Redesigning a minibinder against a DUF2726 domain-containing protein

The target was a DUF2726 domain-containing protein from Posidoniimonas corsicana.

Target sequence: MPKRSPLLDSDSRSPYSPQPRLISAGELRFYHTVLEPGFGNRFYIGVQVPMTAVLRVDEDQWDRAAGRKIRQKRFDFVLAYPKTFRIAAVIELDDLTHRSPSRRRRDRFVEEALLQAGVLLVRIPVYRKYDAKRIRAMIQRRLREHRTRKNTA

Starting binder sequence: MKKEEKIGGYTVELEKSESGKYYKVILYGDKPTLPFFGNTGLFLKEKDAEKEYNHNLEEAKSLSK

Here is the predicted structure of the unmutated complex.
Amino acid sequence: MPKRSPLLDSDSRSPYSPQPRLISAGELRFYHTVLEPGFGNRFYIGVQVPMTAVLRVDEDQWDRAAGRKIRQKRFDFVLAYPKTFRIAAVIELDDLTHRSPSRRRRDRFVEEALLQAGVLLVRIPVYRKYDAKRIRAMIQRRLREHRTRKNTA
Amino acid sequence: MKKEEKIGGYTVELEKSESGKYYKVILYGDKPTLPFFGNTGLFLKEKDAEKEYNHNLEEAKSLSK
């Protein structure tokens, strides 16, 4: 047999190459203009975080639809407390102009799962230019209100 | 149920989700030339969603001045 592993030839024929960057250009712009300046000193800012790092599913559900759905989702940004890595918020950038019906169904699943699990989700439209101070103030307010609702519920 | 107001090129919305299990509260700008502040908030209780909707109304008024 001429080869045992058709995906690996010589170095000049590797099927693998590095990604040019970890996140998209739009995500990078949001990170640098909004998130890092406002939250980088107080939170760990995770990018491209698997939903399975944020939510657990009951063991009897892992091999069912609920478990399969969370294994395939990654979040754009997660704020975590730096000492404990407890999740403070999930932040998603949305392109509202390109929503399909199947995308909307996935969005509803994610929204419901996070909300019922008590995880704060903030969705922010993709724009060319952000009012960074207002967005940071809104996120900070949502974090405070979320803690208050969890403490009194 | 659904609430909607338009203020100075911004739209403020509150709606119950299609499943009926939660509420969505939305602020967004309607034109690409506006300075944008937009977001979607999610709430289990209508009272919490209404509080956020009213906050978004004030934000839209502030952005329109």
């Amino acid at each position: 047999m001429p080869k045992r592993s058709p995906l690996l030839d010589s170095d000049s024929r590797s099927p693998y190459s590095p990604q040019p960057r970890l996140i998209s250009a739009g995500e990078l712009r949001f990170y640098h203009t909004v998130l890092e300046p406002g939250f980088g000193n107080r939170f760990y800012i995770g990018v491209q975080v698997p939903m399975t790092a944020v939510l657990r599913v009951d063991e009897d559900q892992w091999d069912r639809a609920a478990g399969r759905k969370i294994r395939q989702k990654r979040f754009d940004f997660v704020l975590a407390y730096p000492k404990t890595f407890r999740i403070a918020a999930v932040i998603e950038l949305d392109d509202l102009t390109h929503r399909s019906p199947s995308r909307r169904r996935r969005d509803r699943f994610v929204e419901e799962a996070l909300l019922q699990a008590g995880v704060l989700l903030v969705r922010i439209p993709v724009y060319r230019k952000y009012d960074a101070k207002r967005i940071r103030a809104m996120i900070q307010r949502r974090l405070r209100e979320h803690r208050t609702r969890k403490n009194t519920a | 149920m659904k609430k909607e107001e338009k203020i100075g090129g911004y739209t403020v919305e509150l709606e119950k989700s299609e499943s009926g299990k939660y509420y969505k509260v939305i602020l967004y700008g309607d034109k690409p030339t506006l300075p944008f502040f937009g977001n979607t908030g999610l709430f289990l209780k209508e009272k919490d969603a209404e509080k956020e909707y009213n906050h978004n109304l004030e934000e839209a008024k502030s952005l329109s001045k």

All structures and outcomes described here were predicted by computation, and none was measured in an experiment.

The starting binder served as the first reference. The first mutant carried histidine in place of Phe43, which lay against the target's Arg149, and isoleucine in place of Leu44, a loop residue resting on the target's Leu115. The modelled interface deteriorated sharply. Each new side chain only grazed its partner, which suggests lost packing, although the cost could not be divided between the changes.

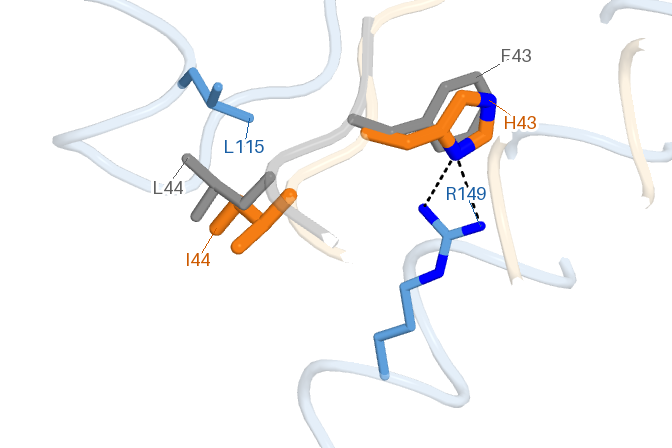
Histidine in place of Phe43 and isoleucine in place of Leu44 near target Leu115 and Arg149, with old side chains gray, new ones orange and target residues blue. The close-ups each come from a single predicted structure, whose polar contacts are dashed; the text follows the consensus of the predictions, so the two can differ.

The next mutant had proline in place of Phe37 and lysine in place of Glu52. From its loop, Phe37 had packed against Arg134, Ile135 and Met138 of the target, while Glu52, on the binder's helix, had formed salt bridges with target Arg141 and Arg142. This was a far poorer predicted binder, with no reliable placement on the target. Losing the ring and setting a positive charge among arginines could each have contributed.

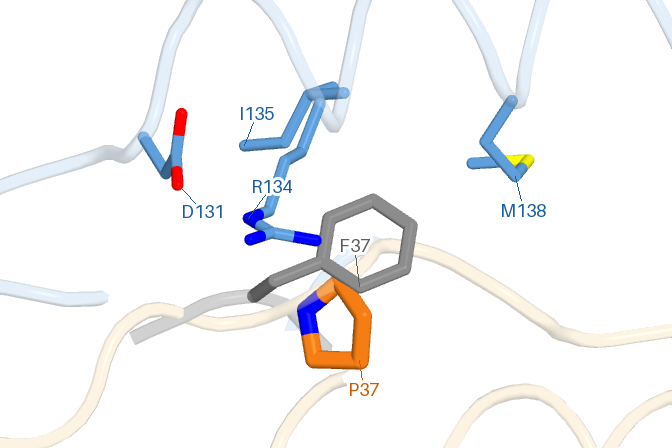
Proline in place of Phe37, with target Asp131, Arg134, Ile135 and Met138.

Alanine in place of Glu52 was then tried alone. Besides pairing with the arginines, the glutamate had sat near a like charge, the target's Glu145. The prediction was much worse, and the binding orientation became uncertain. The salt bridges apparently outweighed any repulsion from Glu145.

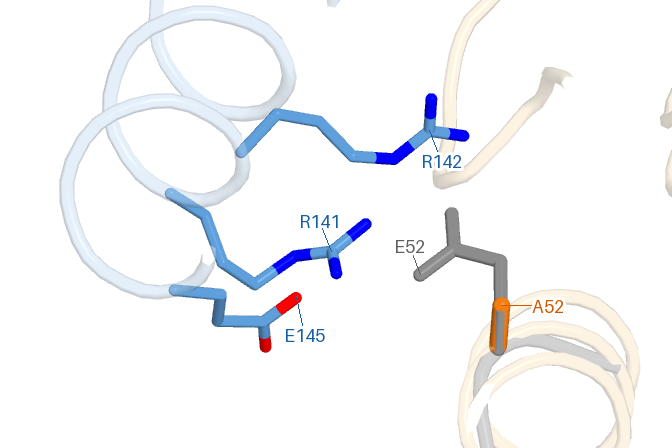
Alanine in place of Glu52, overlaid on the reference pose beside target Arg141, Arg142 and Glu145.

Serine in place of Phe43 removed the ring that reached from the binder's fourth strand to the target's Arg149. The modelled interface deteriorated. Serine merely brushed target Leu115, and the binder's Phe36 lost its backbone hydrogen bond to target Asp131. A small polar side chain probably could not fill the space left by the ring.

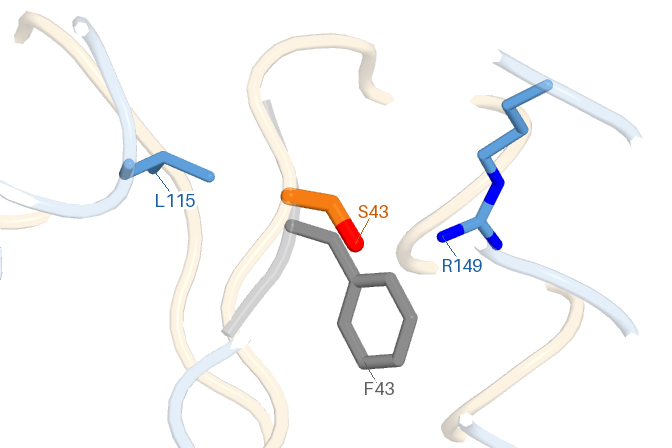
Serine in place of Phe43, with target Leu115 and Arg149.

Another mutant combined aspartate in place of Thr40 with glutamine in place of Leu63. Thr40, in the fourth strand, had touched the target's strand residue Arg123 and hydrogen-bonded to it backbone to backbone; the helical Leu63 had leaned on target Arg134. Predicted binding fell steeply, and no dependable arrangement of the complex emerged. Aspartate suits strands less well than threonine and may have upset the pairing, but its effect was not isolated.

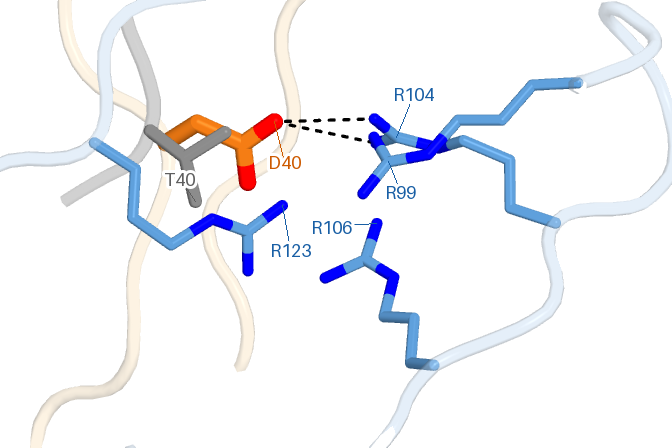
Aspartate in place of Thr40, with target Arg99, Arg104, Arg106 and Arg123.

Glutamine in place of Glu52, the partner of target Arg141 and Arg142, came with glutamate in place of Ser62, which had hydrogen-bonded from the helix to target Arg134. The result was a much poorer predicted binder that could not be positioned with confidence. Glutamine keeps the shape of glutamate without its charge, so this fitted a need for an acid at position 52, although Glu62 may also have done harm.

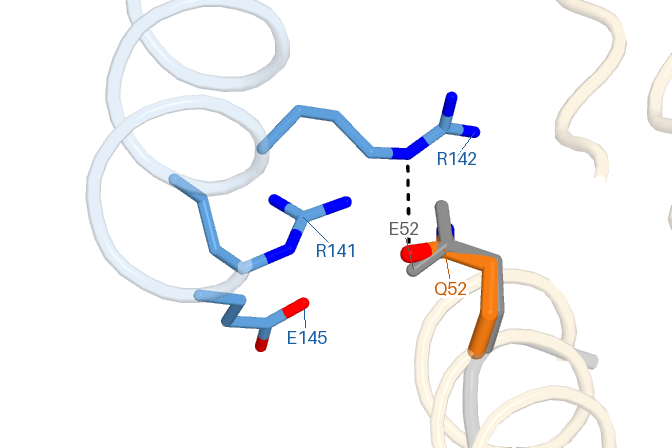
Glutamine in place of Glu52, with target Arg141, Arg142 and Glu145.

Arginine in place of Phe37 altered only the loop residue covering the target's Arg134, Ile135 and Met138. The modelled interface deteriorated greatly. Arg37 lay against target Tyr127 instead, and although the binder's Phe36 gained contact with target Ile135, its backbone bond to Asp131 disappeared. A long cation was probably ill suited to a partly hydrophobic patch that already held an arginine.

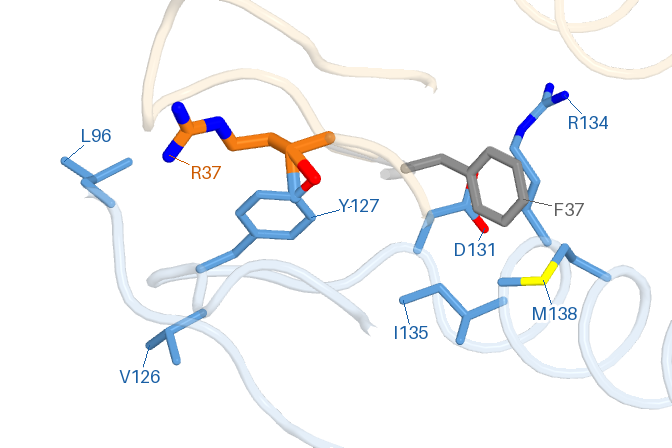
Arginine in place of Phe37, with target residues including Tyr127, Arg134, Ile135 and Met138.

Threonine in place of Phe43, the neighbor of target Arg149, was paired with asparagine in place of His55, a helix residue that packed against and hydrogen-bonded to target Arg141. A large decline in predicted binding followed. Thr43 made only glancing contact with target Leu115, and Asn55 still touched Arg141 but without the hydrogen bond. Both replacements may have been too short to do the original work.

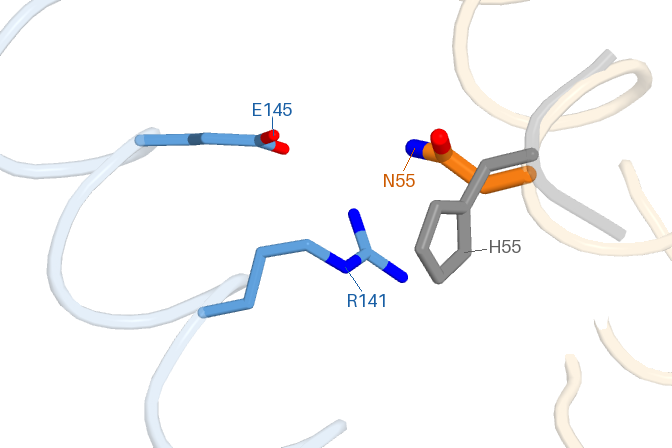
Asparagine in place of His55, with target Arg141 and Glu145.

Leucine in place of Phe37 put an aliphatic side chain where the ring had met the target's Arg134, Ile135 and Met138. This mutant was a poorer predicted binder. Leu37 moved to target Pro125 and Tyr127; the backbone of the binder's Leu34 gained a hydrogen bond to Tyr127, while that of Phe36 lost its bond to target Asp131. Hydrophobicity alone was seemingly not enough to keep the loop seated.

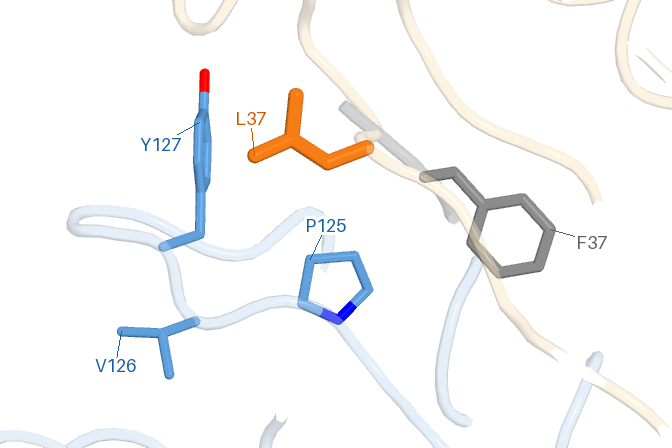
Leucine in place of Phe37, with the reference binder overlaid on the new pose near target Pro125, Val126 and Tyr127.

Aspartate in place of Gly41 added a side chain where the fourth strand had scarcely reached the target's Arg142. The modelled interface worsened. Asp41 did form a salt bridge with Arg142, but the binder's Thr40 no longer packed against target Arg123. Making room for the new ion pair may have disturbed the adjoining strand contact.

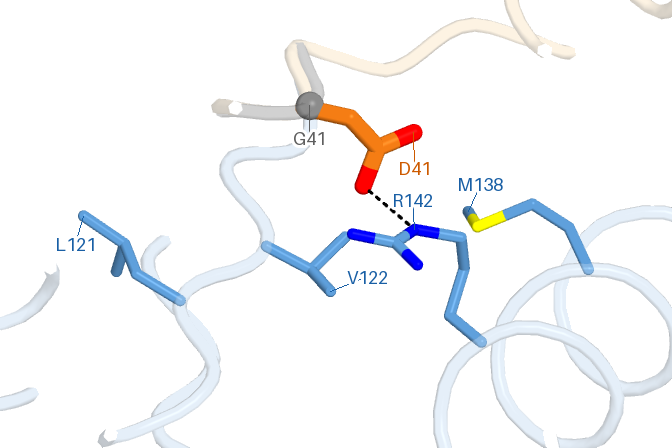
Aspartate in place of Gly41, with target Leu121, Val122, Met138 and Arg142.

Next came threonine in place of Asn39 and lysine in place of Leu44. The strand residue Asn39 had touched target Met138 and hydrogen-bonded to Arg142, and Leu44 had rested on target Leu115. Predicted binding weakened. Lys44 kept that contact, but the binder shifted: Thr39 took over the backbone bond to target Arg123, Thr40 moved onto Met138, and Phe36 lost its bond to target Asp131. The strand appeared to have slipped by one residue into a less favorable register.

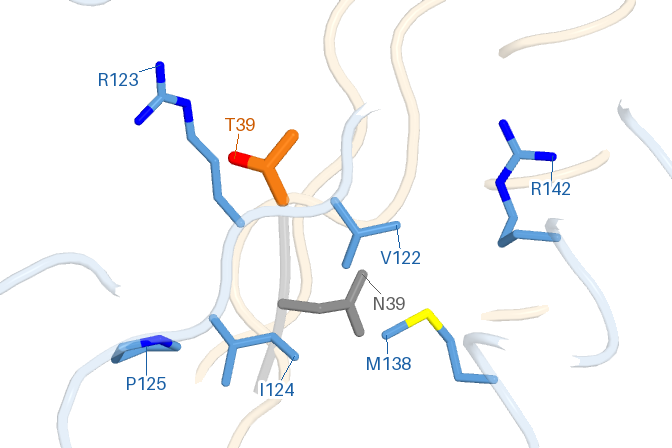
Threonine in place of Asn39, with target residues including Arg123, Met138 and Arg142.

Tyrosine in place of Ser62 enlarged the helix residue that hydrogen-bonded to the target's Arg134. The modelled interface deteriorated severely. The ring lay against Arg134 without that bond, suggesting that bulk was no substitute for a small, well-placed hydroxyl group.

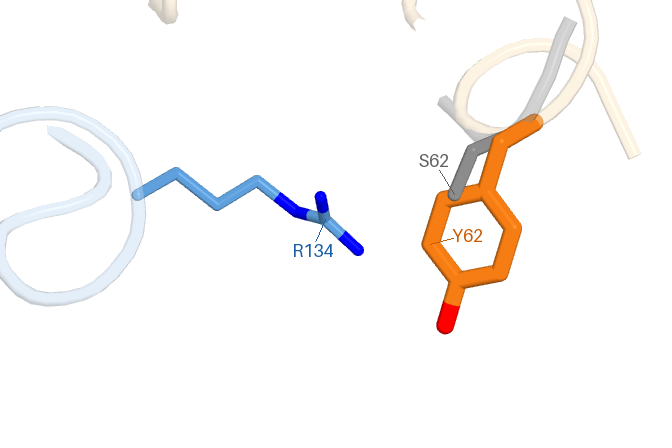
Tyrosine in place of Ser62, beside target Arg134.

Also on the helix, tyrosine in place of Lys51, which hardly met the target's Glu145, was combined with lysine in place of Leu63, which rested on target Arg134. The pair gave a poorer predicted binder. Tyr51 remained peripheral, while Lys63 formed a salt bridge with target Asp131 but brought its charge close to Arg134. Repulsion and lost packing may have outweighed the new bridge.

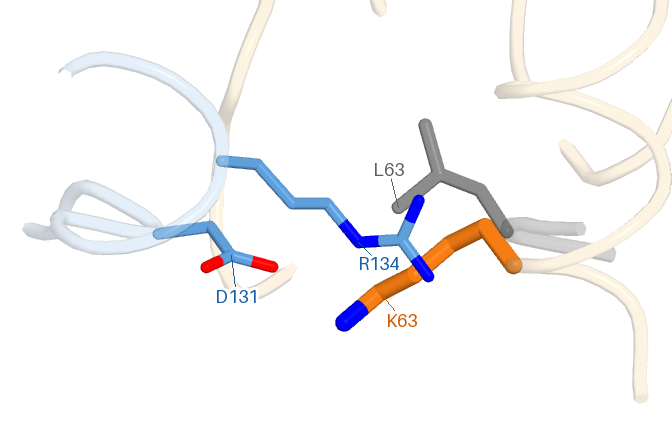
Lysine in place of Leu63, with target Asp131 and Arg134.

Two loop changes followed: arginine in place of Glu18, the salt-bridge partner of target Arg108, and methionine in place of Gly38, which skimmed target Ile124, Pro125 and Tyr127. The modelled interface deteriorated. Arg18 now faced a like charge, and although Met38 reached target Leu96 and Pro125, the backbone bonds to target Asp131 and Arg123 were lost. Charge repulsion, crowding of the loop or both could account for this.

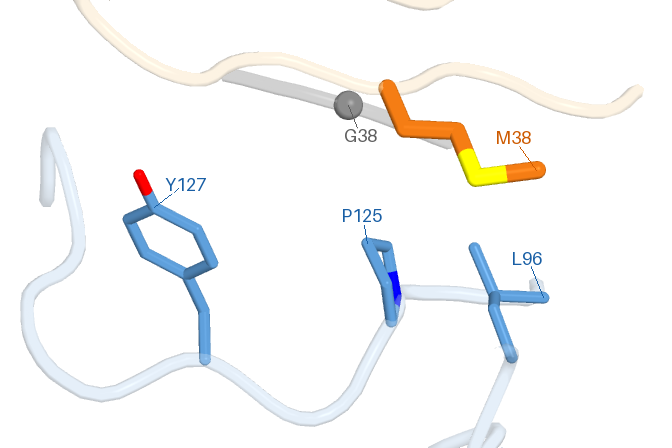
Methionine in place of Gly38, with target Leu96, Pro125 and Tyr127.

Glutamate in place of Leu34, a loop residue without a consistent target contact, was tried with valine in place of Phe37, whose ring covered target Arg134, Ile135 and Met138. The modelled interface improved, and this mutant became the reference. Glu34 formed a salt bridge with target Arg128 and touched Tyr127 and Lys129, while Val37 settled against target Asp131 and Arg134. Between them, the binder's Pro35 gained contact with target Tyr130 and Asp131, and Phe36 with target Pro125. The loop as a whole seemed to fit more closely, although neither change could be credited alone.

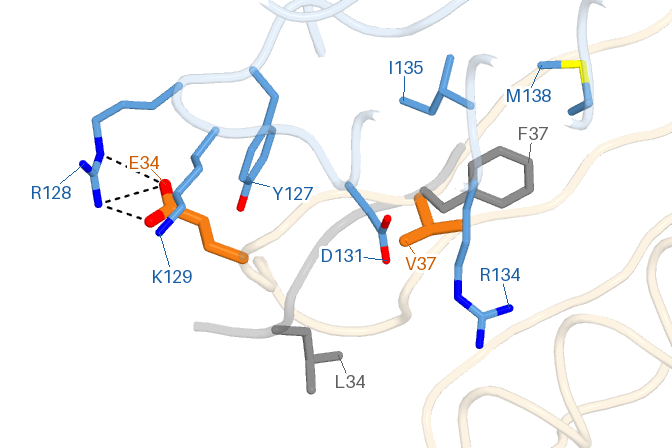
Valine in place of Phe37 and glutamate in place of Leu34, with target residues including Tyr127, Arg128, Lys129, Asp131 and Arg134.

On this reference, aspartate in place of Glu34 shortened the side chain that met target Tyr127, Arg128 and Lys129, and proline in place of Gly38 stiffened a position lightly touching target Ile124 and Pro125. The mutant was a far poorer predicted binder. Asp34 retained only Lys129. Pro38 packed against Ile124 and Pro125, but the binder's Phe36 lost a backbone bond to target Lys129, and Val37 left target Asp131. The shorter acid may have lacked reach, and the loop may have needed glycine's flexibility.

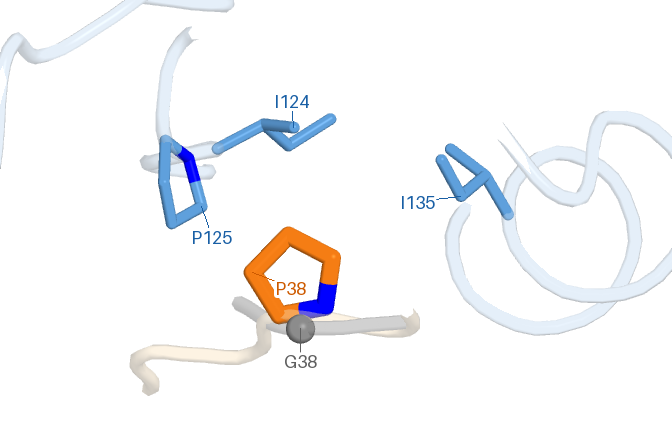
Proline in place of Gly38, with target Ile124, Pro125 and Ile135.

Glutamine in place of Phe36 changed a loop residue that packed against the target's Pro125, Tyr127 and Tyr130 and bonded backbone to backbone with Lys129 and Asp131. This was a better predicted binder and became the reference, carrying Glu34 and Val37 with it. Gln36 kept the backbone bonds and the Tyr127 contact, and the backbones of the binder's Gly29 and Val37 gained hydrogen bonds to Tyr127. Meanwhile Glu34 stopped packing against target Tyr127 and Lys129, and the binder's Lys21 lost a salt bridge to target Glu112. Removing the ring may have let Tyr127 find hydrogen bonds worth more than the lost contacts.

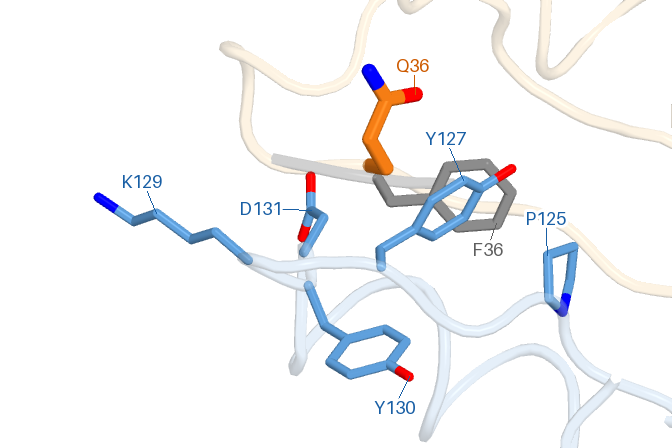
Glutamine in place of Phe36, with target Pro125, Tyr127, Lys129, Tyr130 and Asp131.

Aspartate in place of Glu15 and leucine in place of Ile26 altered the binder's second and third strands, at positions with no regular contact with the target. The modelled interface deteriorated. The new residues likewise made no lasting contact, yet the bonds from Gly29 and Val37 to target Tyr127 vanished. Direct contacts did not explain this; a small adjustment of the binder's sheet is one possibility.

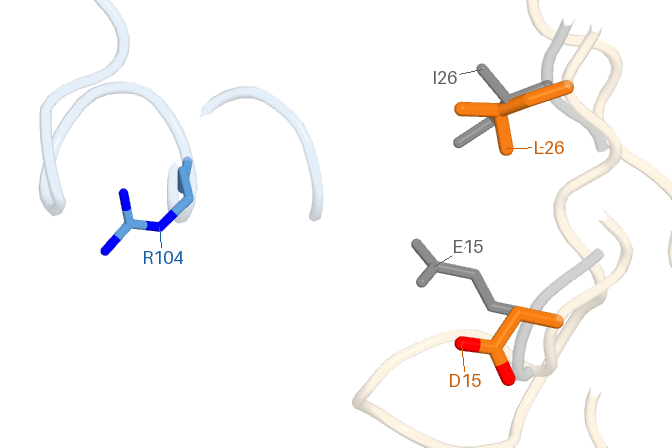
Aspartate in place of Glu15 and leucine in place of Ile26, with target Arg104.

The best design overall therefore carried glutamate in place of Leu34, glutamine in place of Phe36 and valine in place of Phe37. It was a far better predicted binder than the starting design, and its interface was modelled with confidence.

Final binder sequence: MKKEEKIGGYTVELEKSESGKYYKVILYGDKPTEPQVGNTGLFLKEKDAEKEYNHNLEEAKSLSK

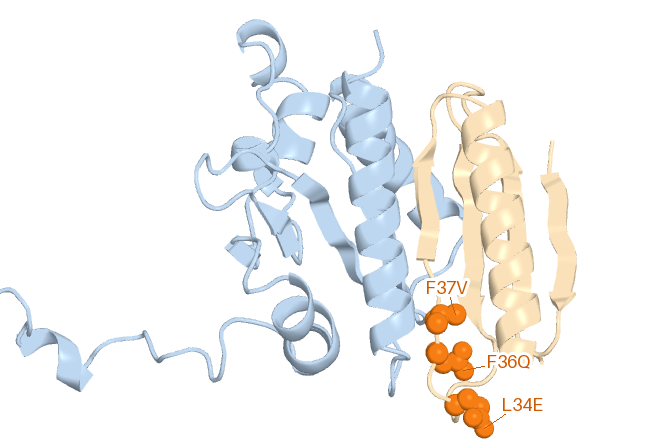
The whole final complex, with the target pale blue, the binder pale orange and the side chains that differ from the start as orange spheres.

Against this target, the predictions favored a binder anchored through its backbone, with Thr40 paired to target Arg123 and residue 36 to target Lys129 and Asp131. The binder's loop did best with glutamine at 36, the combination of glutamate at 34 and compact valine at 37, and glycine retained at 38. Glu34 was not among the final design's steady contacts, so its salt bridge may be dispensable. Hydrophobic packing came from Tyr22, Leu42 and Leu44 around target Leu115, and from the large ring of Phe43 against target Arg142 and Arg149.

The target's arginine-rich helical face was best met by an acid at binder position 52 and histidine at 55 near Arg141, and by small polar Ser62 and nonpolar Leu63 near Arg134. The binder's Glu18, Lys24, Asp48 and Glu59 paired with target Arg108, Glu111, Arg149 and Arg134, respectively, though none was changed in isolation. The predictions disfavored removing the charge at 52, shrinking Phe43, putting a bulky ring at 62, or placing arginine or leucine at 37. They also disfavored mutants that gained a salt bridge or a packing contact, as at positions 38, 41 and 63, while giving up the backbone bonds or close packing already there.